Interviewer: How does a helical minibinder grip a surface where oily side chains sit among charged ones? That is the problem posed by our target, a DUF309 domain-containing protein from Verrucomicrobiota.

The target sequence is: MPDPSPHPENAASQPAPSAELPAAYLGFFECFNRGDYFEAHEVLEEHWLDYRSNREGNFFKALIQYAGVFVHLERGRPAPAAGLCRSALRYLTPYRPRFMRLDVDRLCEQIAALLERIESGETPAWFLAREDQPRLALEPPTPTRD

The starting binder is: SDEENRRLLRIYRRRLLRIARRLENNSSSEADQRLARFFFRVAARLRAVLRSPGANPERYLRRARRMLGFIRFFEDD

A model of the two together, with the target as the first chain:
């Protein structure tokens, strides 16, 4: 069924019209907020491989690592999850307080809190209850209201 | 070559299907069920690519390799 033209969601060989953010970046949040952490990881990694030398490359890497934290936790592997938390925090630091419409300060606080819970030996299953699932929200576009 | 890439893609698709079925049959975890569904969707996409003579298999092959590499890390085999 796929032919070279009609990917209804893939008009984005050009700059993405939806607030000028890459489709893979938006797709990351959709998958992540759905709890599809492996899919979120894969969606953004494919984009990251094309942009890893850009200013935003390490930002994408950190988000990929953050999704990877939950992939490891869901498979009962807290030690690798903790390692990814530490790595993601390091890569996010230059992008504080805000980058690409994401509140990076808040994300860092969330990752640090999660890392502390992992290191205290809390069971990963309760992290993944629906009401405790992490959510990431993009901020409204920068106000350039005139 | 395109023909060699398509041959490798068929191999990787079959491997993803085996992993997906194993995850599906391990019905003890909602996380495993979500991952199985994702791999079934990937396998379906790869089948569509393989059935399309005009599709470029190279990008899909690259993605499949990275995906399987990441899964291998989880398996600790």
């Amino acid at each position: 069924m796929p032919d070279p033209s009609p990917h209804p969601e893939n008009a984005a060989s050009q700059p993405a019209p939806s607030a000028e953010l890459p489709a893979a970046y938006l797709g990351f949040f959709e998958c992540f907020n759905r709890g599809d952490y492996f899919e979120a990881h894969e969606v953004l990694e494919e984009h990251w491989l094309d942009y890893r030398s850009n200013r935003e490359g390490n930002f994408f890497k950190a988000l990929i690592q953050y999704a990877g934290v939950f992939v490891h936790l869901e498979r009962g592997r807290p030690a690798p999850a903790a390692g990814l938390c530490r790595s993601a925090l390091r890569y996010l630091t230059p992008y504080r307080p805000r980058f690409m419409r994401l509140d990076v300060d808040r994300l860092c606080e969330q990752i640090a809190a999660l890392l502390e819970r992992i290191e205290s030996g809390e069971t990963p299953a309760w992290f993944l209850a629906r009401e405790d699932q992490p959510r990431l929200a993009l901020e409204p576009p920068t106000p350039t209201r005139d | 070559s395109d023909e060699e890439n398509r041959r490798l893609l068929r191999i990787y698709r079959r491997r993803l299907l085996r992993i997906a079925r194993r995850l599906e049959n391990n019905s003890s975890s909602e996380a495993d069920q979500r991952l199985a569904r994702f791999f079934f969707r990937v396998a379906a996409r790869l089948r569509a690519v393989l059935r399309s003579p005009g599709a470029n298999p190279e990008r899909y092959l690259r993605r499949a390799r990275r995906m399987l590499g990441f899964i291998r890390f989880f398996e600790d085999d």

Designer: Every structure and outcome here is computed from modelled complexes, and none is measured. The binder's second and third helices gather hydrophobic side chains around target Phe38, while its arginines reach for nearby glutamates. Each round is compared with the baseline, the best design so far.

Interviewer: The opening round makes the replacements Ala31Val and Met67Arg. Binder Ala31 rests against target Glu74, and Met67 against target Phe38 and Glu42. Is predicted affinity left intact?

Designer: No, it drops sharply, and the variant has no reliable pose. A charge may be unwelcome beside the target's ring, even with a glutamate nearby, but the valine could contribute too.

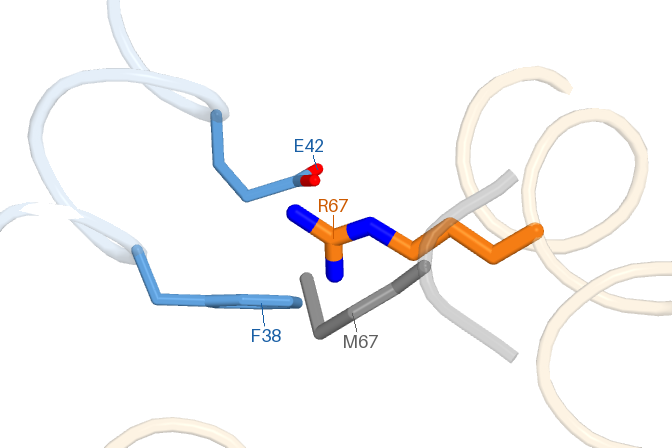
Met67Arg overlaid on the baseline pose near target Phe38 and Glu42, with the old side chain gray, the new one orange and target residues blue. Here and below, any dashes link polar atoms that lie close in one sampled model; the discussion ignores those that don't recur across predictions.

Interviewer: Next come Phe38Ala and Asp76Gly. The binder's own Phe38 lies against target Phe38, Glu39 and Glu42, while its loop residue Asp76 grazes target Arg77. Should we consider this a downgrade?

Designer: Yes, a predicted downgrade, again with an uncertain pose. I suspect the missing ring, since alanine cannot cover the same surface.

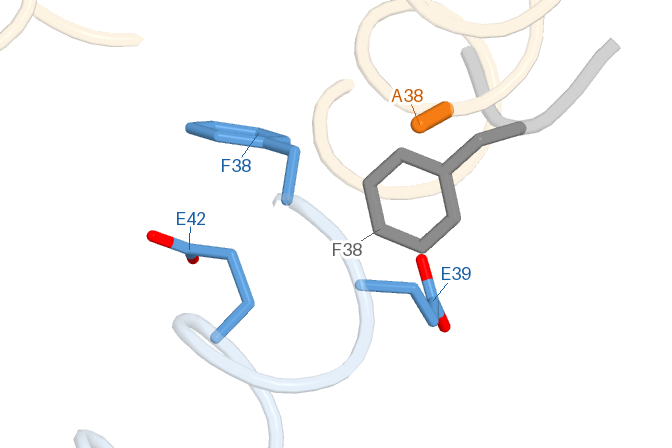
Binder Phe38Ala beside target Phe38, Glu39 and Glu42.

Interviewer: Can Phe38Leu with Phe70His be regarded as beneficial? Both change binder rings that touch target Phe38, and Phe70 also meets target His41 and Val71.

Designer: No, the pair is predicted to be highly detrimental, and no trustworthy complex emerges. Leucine lacks a flat face and histidine is more polar, so either could weaken the hydrophobic cluster.

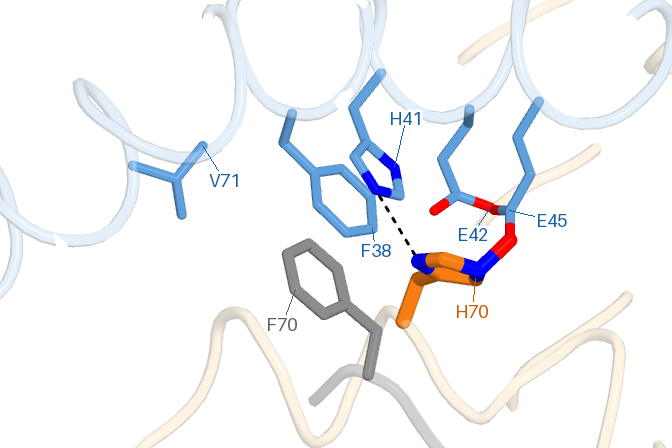
Binder Phe70His with target Phe38, His41, Glu42, Glu45 and Val71.

Interviewer: Is the binder improved by Glu75Leu and Asp76Gly? Glu75, late in its third helix, has no lasting target contact, and Asp76 just brushes target Arg77.

Designer: It appears so, by a large predicted margin, and both replacements enter the baseline. Leu75 leans on target Arg75, probably using the hydrocarbon part of that side chain, while Gly76 makes no steady contact. Binder Phe74 leaves target Arg75 and gains His41 and Gly68, and Phe70 trades target Val71 for Glu45. The end of the helix seems to seat better, though either replacement could contribute.

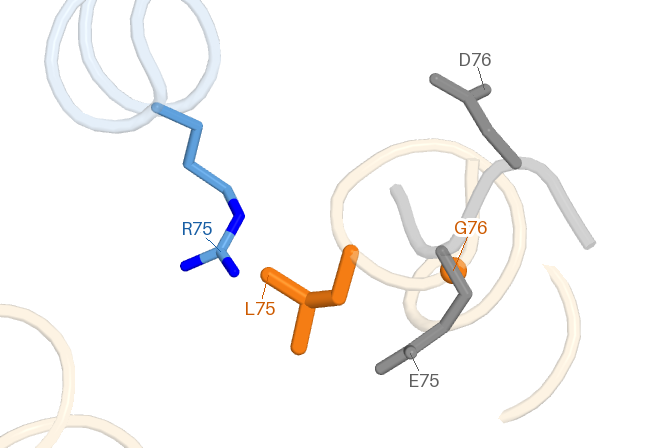
Glu75Leu and Asp76Gly near target Arg75, with the old binder overlaid on the new pose.

Interviewer: Do Leu17Ala and Arg34Lys hurt binding? Binder Leu17, in the first helix, has no regular target contact. Arg34 hydrogen-bonds to the backbone of target Gly35 and forms salt bridges with Asp36 and Glu74.

Designer: No, they help in the prediction, and both are carried forward. Lys34 keeps the Gly35 and Glu74 interactions but lacks the Asp36 bridge, and Ala17 stays out of contact. Those contacts don't explain the gain.

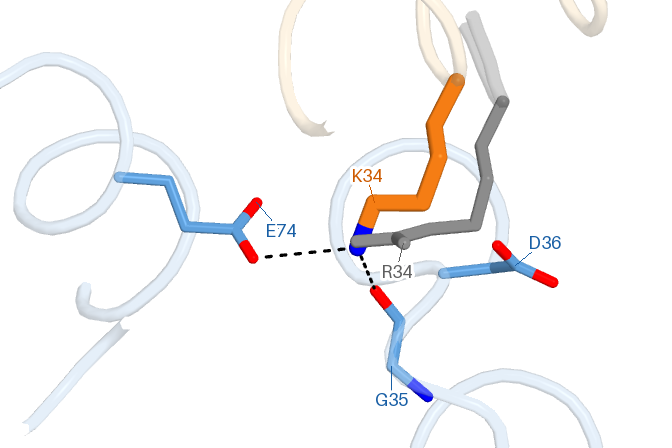
Binder Arg34Lys with target Gly35, Asp36 and Glu74.

Interviewer: Now take Arg14Gly and Phe74Ile. Binder Arg14 holds no steady contact. Phe74 nestles among target Phe38, His41, Gly68, Val71 and His72, with a backbone hydrogen bond to Arg77. Does this raise, lower or preserve binding?

Designer: It lowers predicted binding. Ile74 keeps target Phe38, Val71 and Arg77 and picks up Arg75, but loses His41, Gly68 and His72. Binder Phe70 also leaves target Glu45. Isoleucine probably cannot reach as deep as the ring, although Gly14, still out of contact, might loosen the first helix.

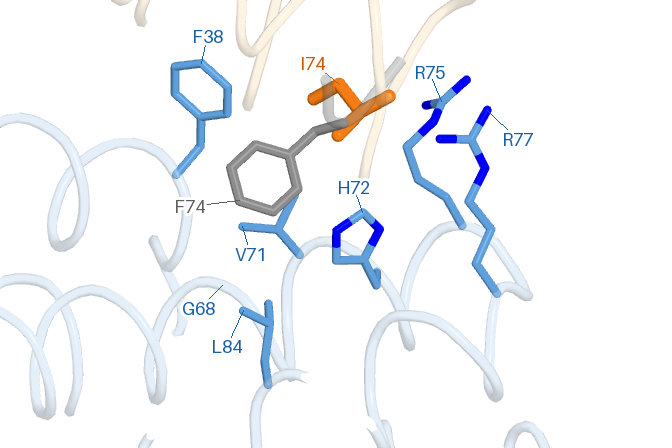
Binder Phe74Ile with target Phe38, Gly68, Val71, His72, Arg75, Arg77 and Leu84.

Interviewer: Does affinity survive Arg62Asp with Phe73Ser? Binder Arg62 has no stable target partner, and Phe73 lies against target His72.

Designer: No, predicted affinity falls steeply. Ser73 only skims target His72 and Arg77, and binder Phe74 slips off His41. Lost ring packing is a plausible cause. Asp62 finds no partner, but it adds negative charge near an acidic surface, which could also matter.

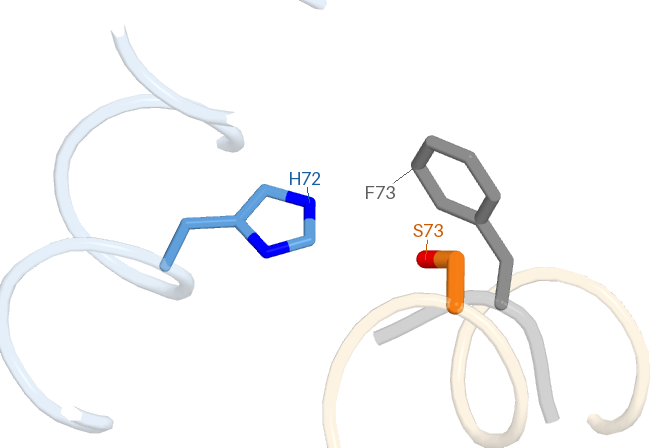
Binder Phe73Ser beside target His72.

Interviewer: The next round combines Arg63Leu with Phe74Ile. Binder Arg63 packs against target Glu46 and forms a salt bridge with it, and Phe74 fills the pocket by target His41 and Gly68. Is this a step down from the baseline?

Designer: Yes, a large predicted step down, with no dependable pose. Leucine cannot pair with a carboxylate, so losing the bridge may compound a poorly filled pocket.

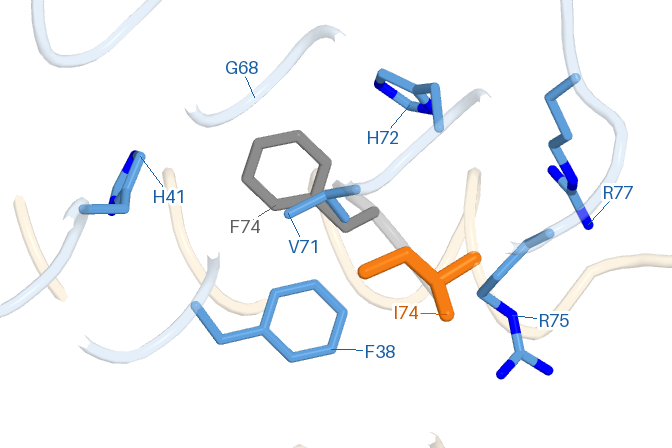
Binder Phe74Ile with target Phe38, His41, Gly68, Val71, His72, Arg75 and Arg77.

Interviewer: Are Phe38His and Phe70Tyr beneficial for engaging the target? Binder Phe38 covers target Phe38, Glu39 and Glu42, and Phe70 now touches target Phe38, His41 and Glu45.

Designer: No, they are computed to be very detrimental. Binder His38 stays against target Phe38 and Glu39 and hydrogen-bonds to Glu42. Tyr70 keeps target His41 and Glu45 but loses Phe38, and binder Phe73 lets go of target His72. Both replacements remain aromatic, so I infer that added polarity or altered fit costs more than the hydrogen bond repays.

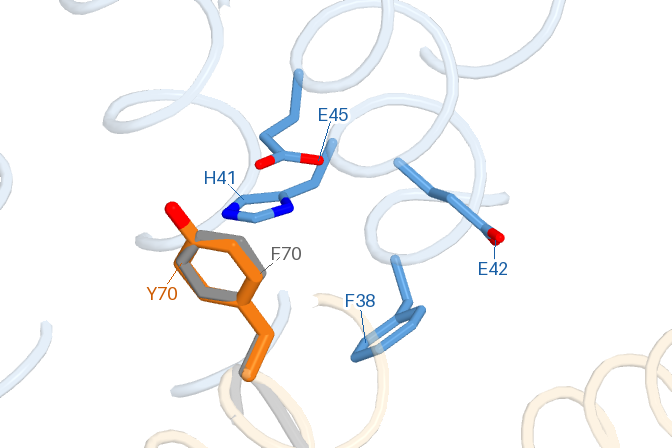
Binder Phe70Tyr with target Phe38, His41, Glu42 and Glu45.

Interviewer: Is the binder improved by Val42Leu with Arg63Leu? Its Val42, in the second helix, has no consistent target contact, while Arg63 pairs with target Glu46.

Designer: It appears not. Predicted binding worsens greatly and the pose is unresolved. Both Arg63Leu variants fare this way, which points to the salt bridge, though a bulkier residue 42 could disturb the binder's own packing.

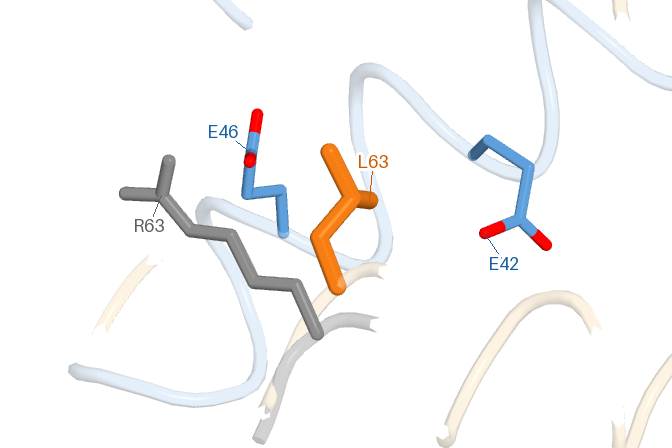
Binder Arg63Leu overlaid on the baseline pose near target Glu42 and Glu46.

Interviewer: Does Ala31Val with Phe74Ile hurt binding? Binder Ala31 sits against target Glu74, and Phe74 spans the pocket from target Phe38 to His72.

Designer: Yes, it hurts predicted binding. Val31 still touches target Glu74. Ile74 holds target Phe38, Val71, His72 and the Arg77 backbone bond, but again misses His41 and Gly68. Isoleucine has now fared worse with three different companions, suggesting that this pocket needs the ring's reach.

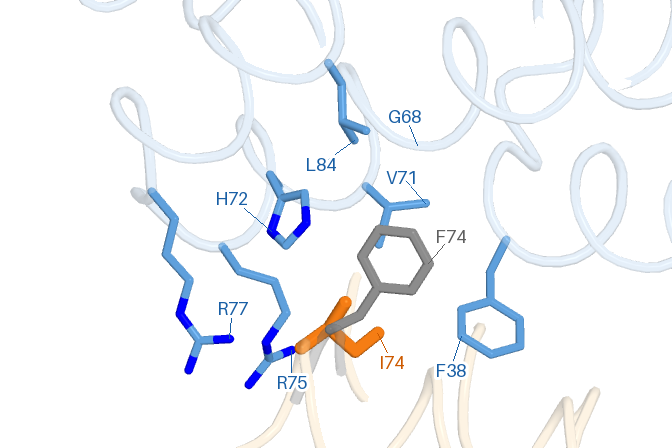
Binder Phe74Ile among target Phe38, Gly68, Val71, His72, Arg75, Arg77 and Leu84.

Interviewer: Do Glu30Asn and Leu75Glu raise, lower or preserve binding? Binder Glu30 has no persistent contact, and Leu75 rests on target Arg75.

Designer: They lower it greatly in the model. Neither new residue holds a target contact, so the glutamate makes no steady bridge to the neighbouring arginine. Binder Phe74 retreats from target His41 and Gly68 to Arg75, and a new bridge from binder Arg59 to target Glu46 does not compensate. Gly76 is still present, which suggests that leucine mattered in the earlier gain, although Asn30 clouds the comparison.

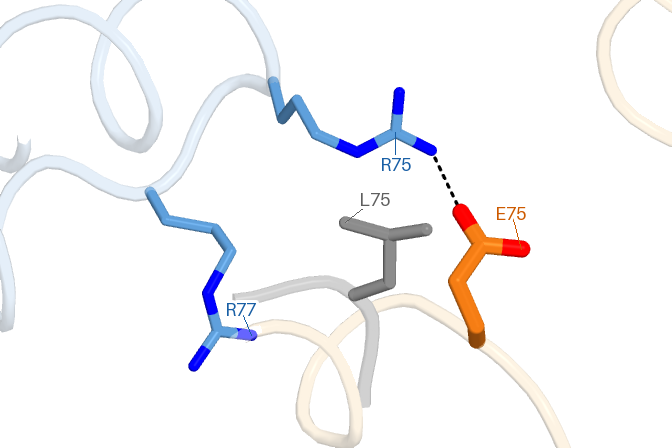
Binder Leu75Glu near target Arg75 and Arg77.

Interviewer: Is affinity intact after Phe38Ala and Phe73Ser? Binder Phe38 lies over target Phe38, Glu39 and Glu42, and Phe73 over target His72.

Designer: No, the predicted drop is large. Ala38 touches only target Phe38, and Ser73 scarcely reaches His72 and Arg77. Binder Arg66 gains target Trp48, but that apparently cannot offset the surface lost with two rings.

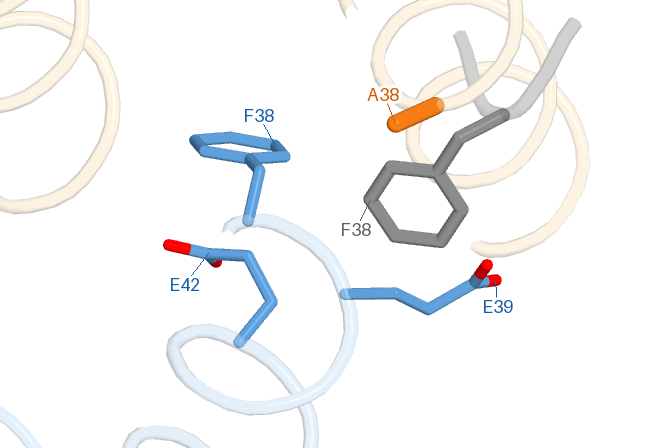
Binder Phe38Ala with target Phe38, Glu39 and Glu42.

Interviewer: Would Leu35Val with Phe70Arg count as a downgrade? Both old binder residues touch target Phe38, and Phe70 also meets target His41 and Glu45.

Designer: Yes, a downgrade in the prediction. Val35 keeps its contact, and Arg70 forms salt bridges with target Glu42 and Glu45. However, Arg70 lacks the packing on target Phe38 and His41, and binder Met67 also loses target Phe38. Exposed salt bridges compete with water, so they may be poor payment for hydrophobic packing. The smaller valine may share the cost.

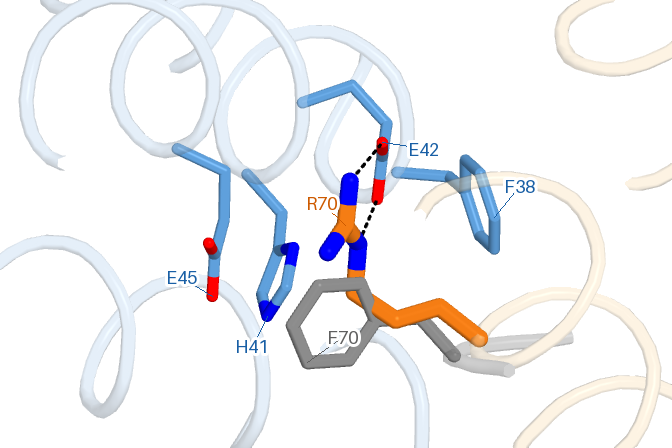
Binder Phe70Arg with target Phe38, His41, Glu42 and Glu45.

Interviewer: Can Phe39Leu with Leu75Gly be called beneficial? Binder Phe39 presses on target Phe38, and Leu75 on target Arg75.

Designer: No, the pair is predicted to be strongly detrimental. Leu39 hardly reaches target Phe38, and Gly75 only grazes target Arg77. Binder Phe74 once more swaps target His41 for Arg75. That resembles the shift with glutamate at 75, so leucine may help position its neighbour, though the lost ring at 39 could matter as much.

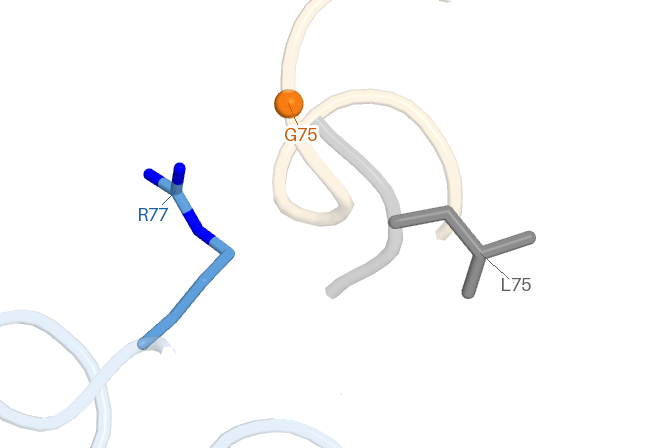
Binder Leu75Gly near target Arg77, with the old binder overlaid on the new pose.

Interviewer: Is the binder improved by Ala31Leu and Phe38Leu? Its Ala31 abuts target Glu74, and its Phe38 meets target Phe38, Glu39 and Glu42.

Designer: It appears not. Predicted binding is much weaker, and the variant cannot be placed with confidence. Leucine may be too bulky at 31, the wrong shape at 38, or both.

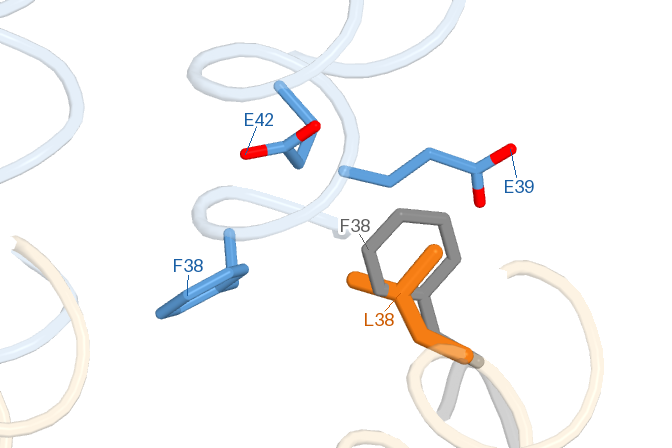
Binder Phe38Leu with target Phe38, Glu39 and Glu42.

Interviewer: Which design comes out best overall?

Designer: The one carrying Leu17Ala, Arg34Lys, Glu75Leu and Asp76Gly. It is predicted to bind far better than the start, with a confidently modelled interface.

Its sequence is: SDEENRRLLRIYRRRLARIARRLENNSSSEADQKLARFFFRVAARLRAVLRSPGANPERYLRRARRMLGFIRFFLGD

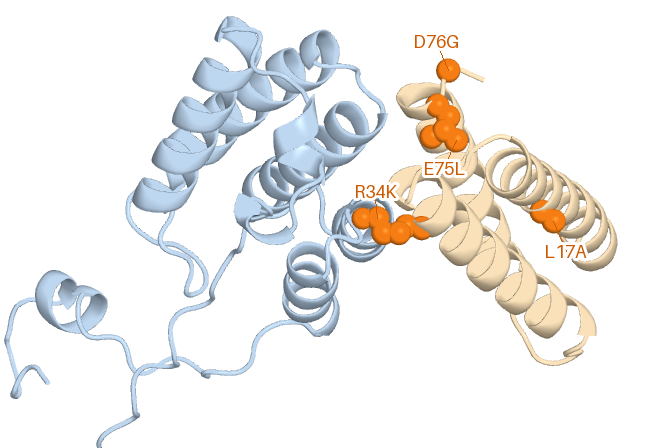
The whole final complex, with the target pale blue, the binder pale orange and side chains that differ from the start as orange spheres.

Interviewer: So what does this target want from a binder?

Designer: The predictions favor a hydrophobic cluster around target Phe38, built from binder Leu35, Phe38, Phe39, Met67, Phe70, Ile71 and Phe74. They favor Phe74 reaching target His41 and Gly68, Phe73 covering target His72, and leucine at binder position 75 against target Arg75.

Around the rim they favor complementary charges: binder Lys34, Arg41, Arg63 and Arg66 opposite target Glu74, Glu39, Glu46 and Glu45 respectively, and binder Asp32 opposite target Arg75.

They disfavor shrinking the binder's interface rings, putting polar or charged side chains into the cluster, enlarging Ala31, and giving up Arg63 or Leu75. Because the replacements come in pairs, each single preference remains an inference, best supported where the same position gives a similar outcome with different companions.